User: The target is mitochondrial ubiquinone biosynthesis protein COQ4, from saccharomyceta: MLASPTGRRILRDRPRITSTSLNLPRLRALPAGTVGRTYVAWLDREGVSPDTRAAVRYIDDEECAYVMQRYRECHDFYHALTGLPIVREGEVALKAFEFANTLLPMTGLSVFAAATLKRSERRRFAAIYLPWALRNGLRAKELINVYWEEQLERDVDELRRELGVEPPPDLREIRRQEREERRRRKREEETKAARGTQA

The starting design is an 87-residue minibinder: SGRIFAKLLQDPAFREIYRLAQEKDKEKEREFKRAVKEAEESGSDGKLSALITYITNIIGARMLLLFYTAHVHPDLFAELLREAANQ

Computed backbone of the complex, before any changes:
């Protein structure tokens, strides 16, 4: 944060992301595709509030405590920015992206979350999302230095491109296509078994 | 080892991620050097904090490369573990 003029301004201003500070009804009224509208749509869909973030504990240095609090508060904006779905693969992919963007080892513990994935999900994660997450997290501007409260009316795709983040592949479409392929293969195997039995 | 690393470099995605990690290492080194200089000029004790931040970032970058290898090239990751266990 100290290497960024915007990051230094955030540390001076110490903004908080709360339901009070954001005026959630105003965000719901913003045009579709804005950062603010996308963010609040995600919150409403998940049934969560920005106020549900646990207070930072166990950090005595006030600046470090603020930075960790800010990071936790900004996480939901990362969902809005990337467009990753709120499913296990999507959350693991976002954690890998955050690890590459922050270089914090504790976010790197996302490898344990990958262990909860099914075999096919882990294969997709490793082949598709992990390369995307690490490349984009390393290449992108550091998202902790984004003054999110000032970006609410911007187009989310424009901001994402400015920050150097490519959109990820659509996990829902990939999962749907894989289920259809599996069903097609089963039908083909049943046909082959039926022909072999006739022979 | 050099053989395992040479095989990893045949993966285009690994090459790009490795290159980006090296660029990030240089960026974090520059940030560290600036932080040390500022601490010296202000007479503050911020040098230790700057060193811990830098070391944390370097460890994070190496964990990131190992995570990629473990998930994308598990056979090469297993070879790395065997080599480490034999040292």
């Amino acid at each position: 944060m100290l290497a960024s003029p915007t990051g230094r301004r955030i540390l001076r201003d110490r903004p908080r992301i709360t339901s009070t500070s954001l005026n959630l009804p105003r965000l719901r009224a913003l045009p579709a595709g804005t950062v603010g509208r996308t963010y609040v749509a995600w919150l409403d869909r998940e049934g969560v509030s920005p106020d549900t973030r646990a207070a930072v504990r166990y950090i005595d240095d006030e600046e470090c405590a603020y930075v960790m609090q800010r990071y936790r508060e900004c996480h939901d904006f990362y969902h809005a920015l990337t467009g990753l779905p709120i499913v296990r693969e999507g959350e693991v992919a976002l954690k890998a992206f955050e690890f590459a963007n922050t270089l914090l080892p504790m976010t790197g513990l996302s490898v344990f979350a990958a262990a909860t994935l099914k075999r096919s999900e882990r294969r997709r994660f490793a082949a598709i999302y992990l390369p995307w997450a690490l490349r984009n997290g390393l290449r992108a501007k550091e998202l902790i230095n984004v003054y999110w409260e000032e970006q609410l009316e911007r187009d989310v795709d424009e901001l994402r491109r400015e920050l150097g983040v490519e959109p990820p592949p659509d996990l829902r479409e990939i999962r749907r296509q894989e289920r259809e392929e599996r069903r097609r293969r089963k039908r083909e195997e049943e046909t082959k078994a039926a022909r072999g039995t006739q022979a | 080892s050099g053989r395992i690393f040479a095989k990893l470099l045949q993966d285009p995605a690994f090459r790009e991620i490795y290159r980006l990690a090296q660029e990030k290492d240089k960026e974090k080194e520059r940030e560290f050097k600036r932080a040390v200089k500022e601490a010296e000029e202000s007479g503050s004790d911020g040098k230790l904090s700057a060193l811990i931040t830098y070391i944390t970032n370097i460890i994070g970058a190496r964990m990131l490369l190992l995570f990629y290898t473990a998930h994308v090239h598990p056979d090469l990751f297993a070879e790395l573990l065997r080599e480490a266990a034999n040292q």

How does it sit on the target?

Reply: The binder's second helix lies against target Leu103, Leu134, Arg135 and Leu138, and its Lys28 forms a salt bridge with target Glu142. Its third helix covers a largely hydrophobic surface that includes target Phe99, Pro105 and Leu130. All structures and outcomes here are computed, not measured. Each design is made from the best so far, the incumbent, and compared with it.

User: Binder Glu27, in helix 2, sits near the like charge of target Glu142. Does Glu27 to Asp make the binder stickier?

Reply: No, it is predicted to be about equally sticky. The shorter acid has no steady target contact, and binder Asn57 loses its packing against target Leu103. Any relief from repulsion seems to count for little.

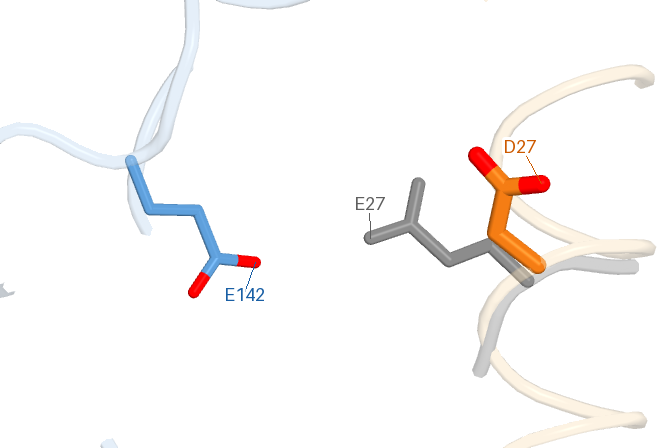
Glu27 to Asp near target Glu142, with the old side chain gray, the new one orange and target residues blue. In every panel, a dashed line is a polar contact in that particular model; only those that persist from model to model count as bonds in the text.

User: Binder Arg34, also in helix 2, makes no lasting target contact. Would the Arg34 to Met design bind less well than the incumbent?

Reply: No, it is expected to bind about as well. Methionine also stays clear of the target, which probably explains why.

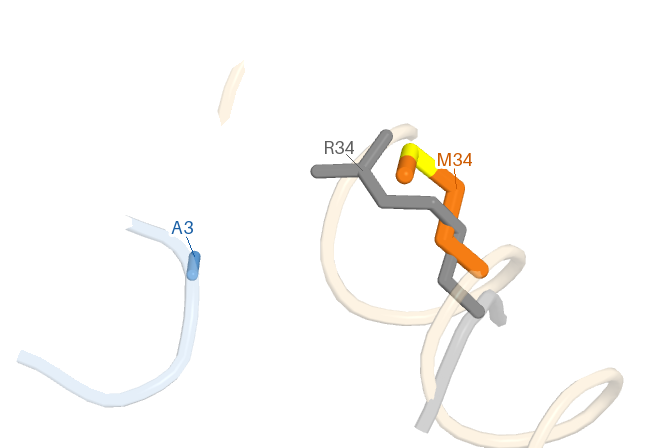
Arg34 to Met, with target Ala3.

User: Binder Asn57, in helix 3, rests against target Leu103. Is it fair to say that Asn57 to Pro outperforms the incumbent?

Reply: No, predicted performance is on par. Proline keeps that contact, and binder Glu31 is no longer close to target Glu142. Proline usually strains a helix, but no net cost shows here.

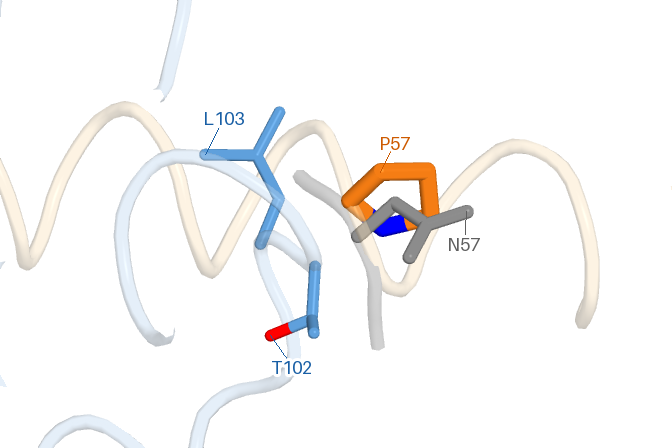
Asn57 to Pro beside target Thr102 and Leu103.

User: Binder Leu64, in helix 3, nestles among target Phe99, Ala100, Leu134 and Leu138. Judge Leu64 to Tyr: does binding drop?

Reply: Yes, predicted binding drops sharply, and the binder cannot be placed reliably. This hydrophobic pocket probably lacks room for the ring and its hydroxyl.

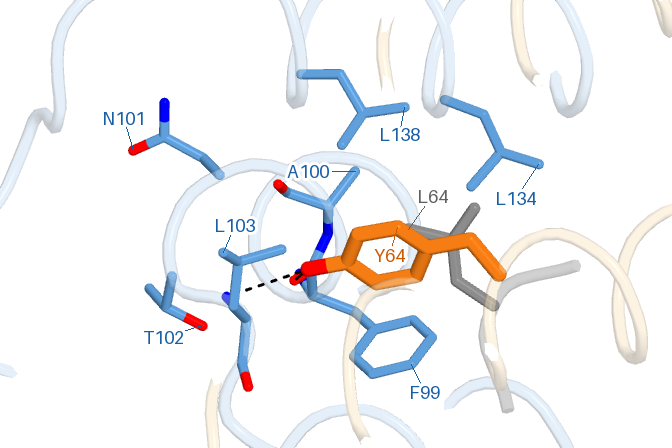
Leu64 to Tyr among target Phe99, Ala100, Leu134 and Leu138.

User: Binder His71, late in helix 3, touches target Leu130. Where does His71 to Trp land relative to the incumbent?

Reply: On par, in the predictions. Tryptophan keeps Leu130 and also reaches target Ala114, Arg122 and Phe125, so touching more of the target is evidently not enough.

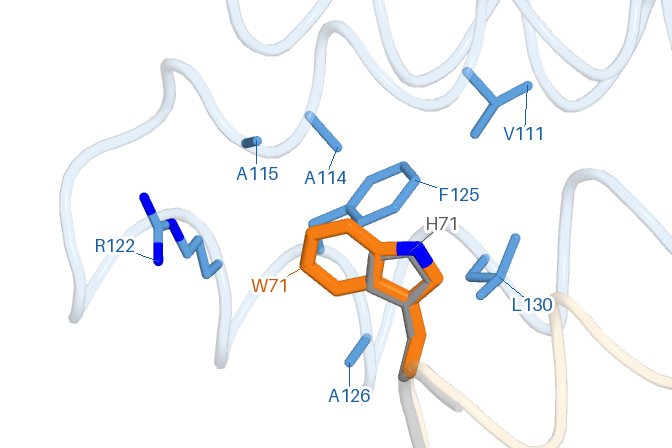
His71 to Trp, with target Ala114, Arg122, Phe125 and Leu130.

User: Binder Ala13, in helix 2, only grazes target Pro131. Does Ala13 to Leu make the binder stickier?

Reply: No, it is predicted to be less sticky. Leucine does settle against Pro131, so the contacts do not explain the loss.

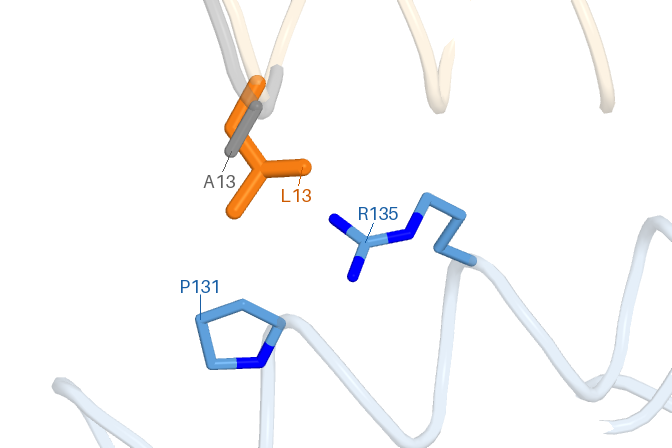
Ala13 to Leu near target Pro131 and Arg135.

User: Would Leu64 to Phe, in the pocket lined by target Phe99 and Leu134, bind less well than the incumbent?

Reply: Yes, far less well by prediction, with no dependable bound arrangement. Phenylalanine lacks tyrosine's hydroxyl, which points to the ring's bulk or shape as the shared problem.

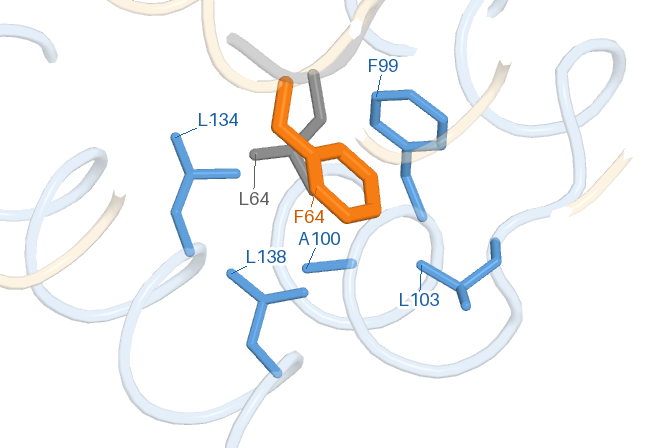
Leu64 to Phe among target Phe99, Ala100, Leu134 and Leu138.

User: Binder Thr56, in helix 3, lies against target Pro105. Is it fair to say that Thr56 to Gln outperforms the incumbent?

Reply: Yes, it is predicted to bind better, and it replaces the starting design as incumbent. Glutamine stays on Pro105, while binder Asn57 trades packing against target Leu103 for a hydrogen bond to its backbone. Glutamine suits a helix better than beta-branched threonine and may help seat its neighbour against this target loop.

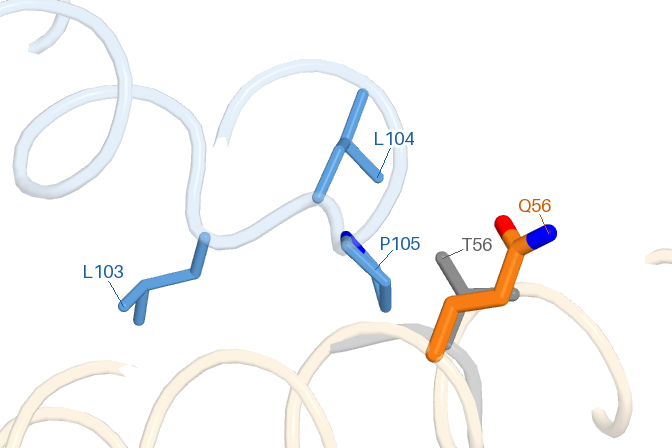
Thr56 to Gln beside target Leu103, Leu104 and Pro105.

User: With Gln56 carried forward, binder Leu64 still occupies its hydrophobic pocket. Judge Leu64 to Trp: does binding drop?

Reply: Yes, computed binding falls steeply, and no trustworthy placement emerges. The largest aromatic side chain fares like the other two, consistent with a tight pocket.

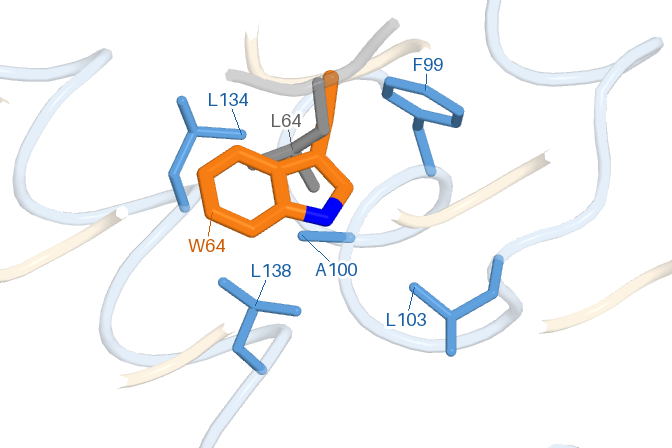
Leu64 to Trp among target Phe99, Ala100, Leu134 and Leu138.

User: Binder Lys24, in helix 2, leans on target Leu103. Where does Lys24 to Glu land?

Reply: Far below the incumbent in predicted binding, with a complex too uncertain to read contacts from. One plausible cause is repulsion from placing another acid near target Glu142.

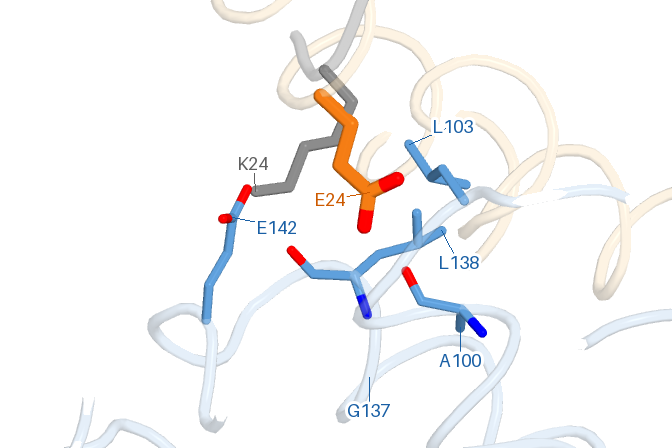
Lys24 to Glu laid onto the earlier design's pose, with target Leu103, Leu138 and Glu142.

User: Does Leu64 to Val, facing target Phe99, Ala100, Leu134 and Leu138, make the binder stickier?

Reply: No, it is modelled as about equally sticky, so leucine stays. Valine loses Leu138 but keeps the others. The pocket seems to accept a smaller aliphatic group much more readily than an aromatic one.

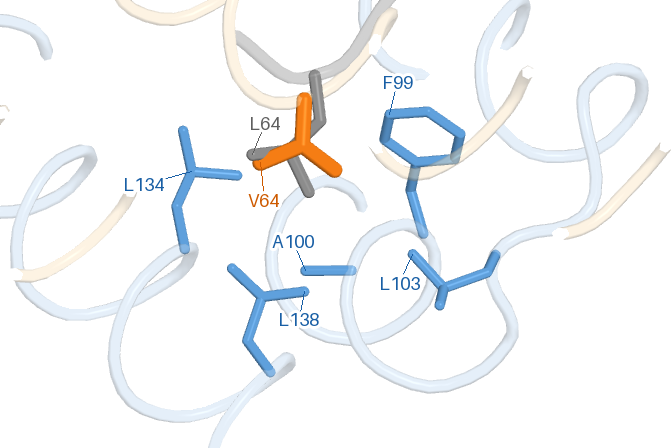
Leu64 to Val among target Phe99, Ala100, Leu134 and Leu138.

User: Binder His71 still touches target Leu130. Would His71 to Phe bind less well than the incumbent?

Reply: No, it is predicted to bind better and becomes the incumbent. The ring keeps Leu130 and adds target Ala114, Arg122 and Phe125, although binder Phe67 gives up Phe125. Tryptophan reaches the same residues without a gain in the starting design, so phenylalanine's smaller, wholly nonpolar ring may fit this patch more comfortably.

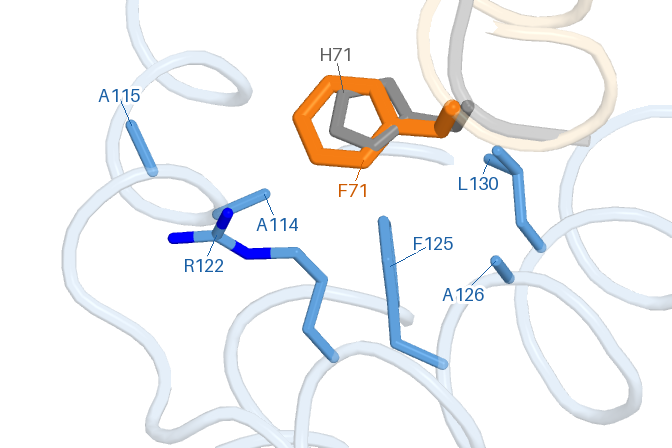
His71 to Phe, with target Ala114, Arg122, Phe125 and Leu130.

User: The incumbent now carries Phe71 and Gln56, the latter against target Pro105. Is it fair to say that Gln56 to Tyr outperforms it?

Reply: No, it is predicted to underperform. Tyrosine also lies on Pro105, so the contacts leave the difference unexplained.

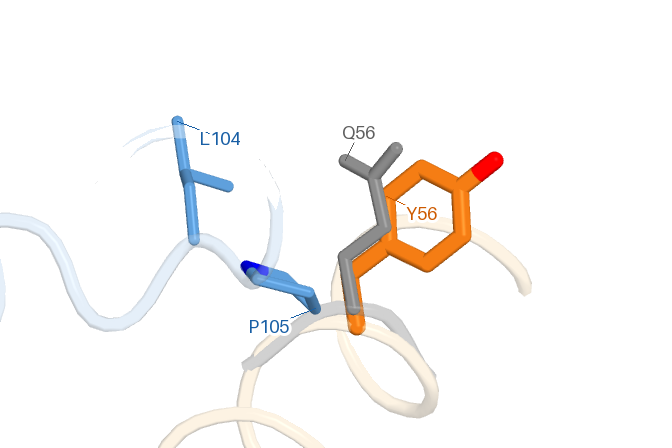
Gln56 to Tyr beside target Leu104 and Pro105.

User: Binder Leu64 has the same pocket contacts in this incumbent. Judge Leu64 to Val alongside Phe71: does binding drop?

Reply: No, predicted binding holds steady, and leucine is kept. Valine again loses only target Leu138. Elsewhere, binder Phe67 gains target Phe99 and binder Met63 loses target Gly108, suggesting small adjustments with no net effect.

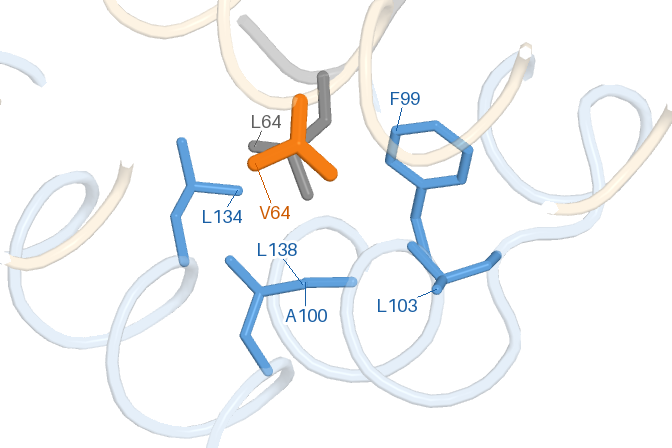
Leu64 to Val, with target Phe99, Ala100, Leu134 and Leu138.

User: Binder Phe32, in helix 2, has no persistent contact with the target. Where does Phe32 to Tyr land?

Reply: Level with the incumbent in predicted binding, so it is not adopted. Binder Phe67 picks up target Phe99, but the tyrosine stays off the interface, where its hydroxyl probably matters little.

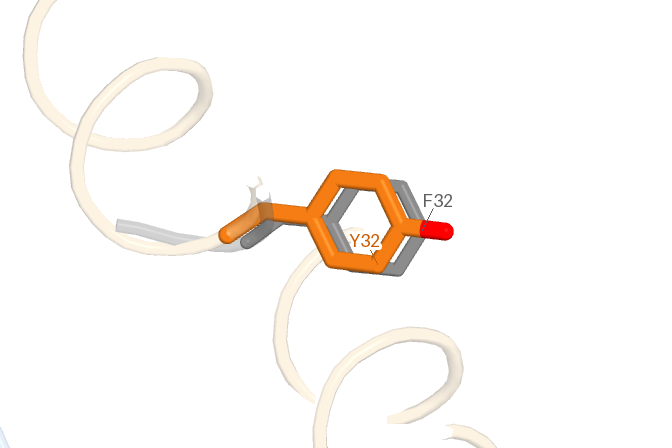
Phe32 to Tyr, with no target residue close enough to be drawn.

User: Binder Lys24 now rests on target Leu103 and Leu138. Does Lys24 to Trp make the binder stickier?

Reply: No, it is predicted to be far less sticky. Tryptophan keeps both leucines and reaches target Glu142, but binder Asn57 loses its hydrogen bond to the Leu103 backbone, and extra packing by binder Leu64 and Phe67 does not compensate. Since glutamate also fares badly here, lysine's positive charge and flexible stem may both matter.

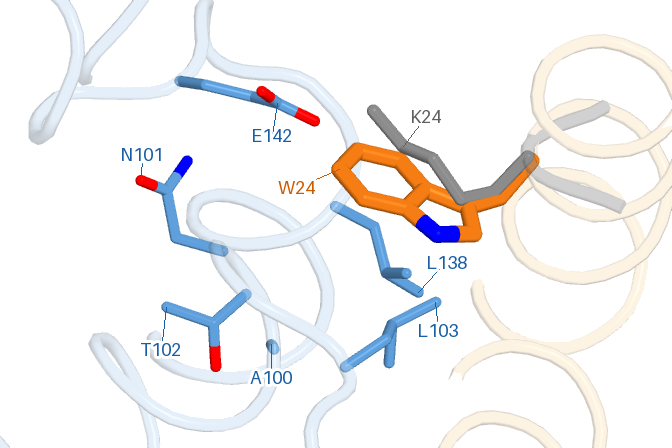
Lys24 to Trp, with target Leu103, Leu138 and Glu142.

User: Binder Ile17, in helix 2, contacts target Leu134 and Arg135. Would Ile17 to Tyr bind less well than the incumbent?

Reply: Yes, it is expected to bind far less well. Tyrosine keeps only Leu134. Binder Glu16 and Leu20 also lose target Arg135, and binder Tyr68 loses target Pro131, as though the ring wedges its neighbours away from the target helix.

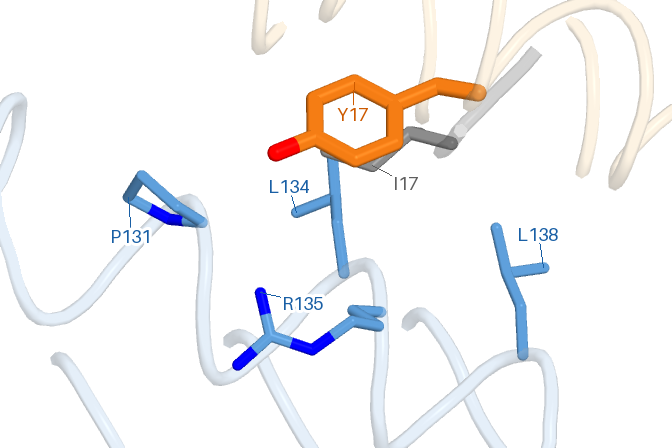
Ile17 to Tyr, with target Pro131, Leu134, Arg135 and Leu138.

User: Which design is best overall?

Reply: The one combining Thr56 to Gln and His71 to Phe, which has a confidently modelled interface and is predicted to bind far better than the start: SGRIFAKLLQDPAFREIYRLAQEKDKEKEREFKRAVKEAEESGSDGKLSALITYIQNIIGARMLLLFYTAFVHPDLFAELLREAANQ

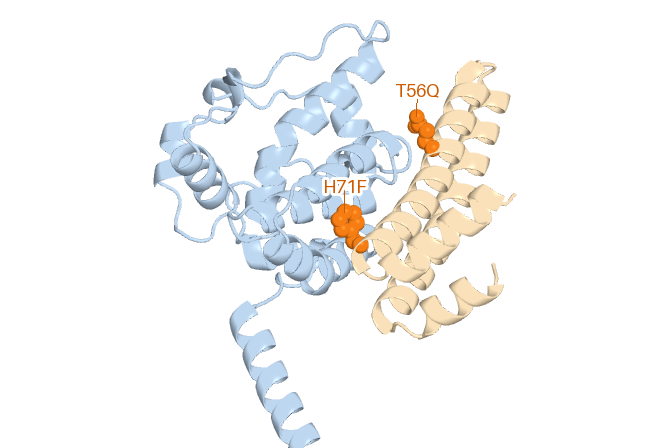
The final complex, with the target pale blue, the binder pale orange and the side chains that differ from the start as orange spheres.

User: What does this target want from a binder?

Reply: The predictions favor closely fitted hydrophobic side chains. Binder position 64 takes leucine or valine in the pocket around target Phe99, Ala100 and Leu134, and position 71 does best with phenylalanine against target Phe125 and Leu130. Along the target's Leu103 and Pro105, they favor glutamine at binder position 56, with Asn57 bonding to the target backbone. In helix 2, they favor keeping Ile17 against target Leu134 and Arg135, and Lys24 across target Leu103 and Leu138. Binder Leu20, Met63, Phe67, Tyr68 and the Lys28 salt bridge also line the interface, though no substitution tests them.

The predictions argue against aromatic rings at binder position 64, tyrosine at 17 or 56, glutamate or tryptophan at 24, and leucine at 13. The substitutions at 27, 32 and 34 make little difference. Fit appears to matter more than bulk, since a larger side chain can touch more of the target without improving predicted binding.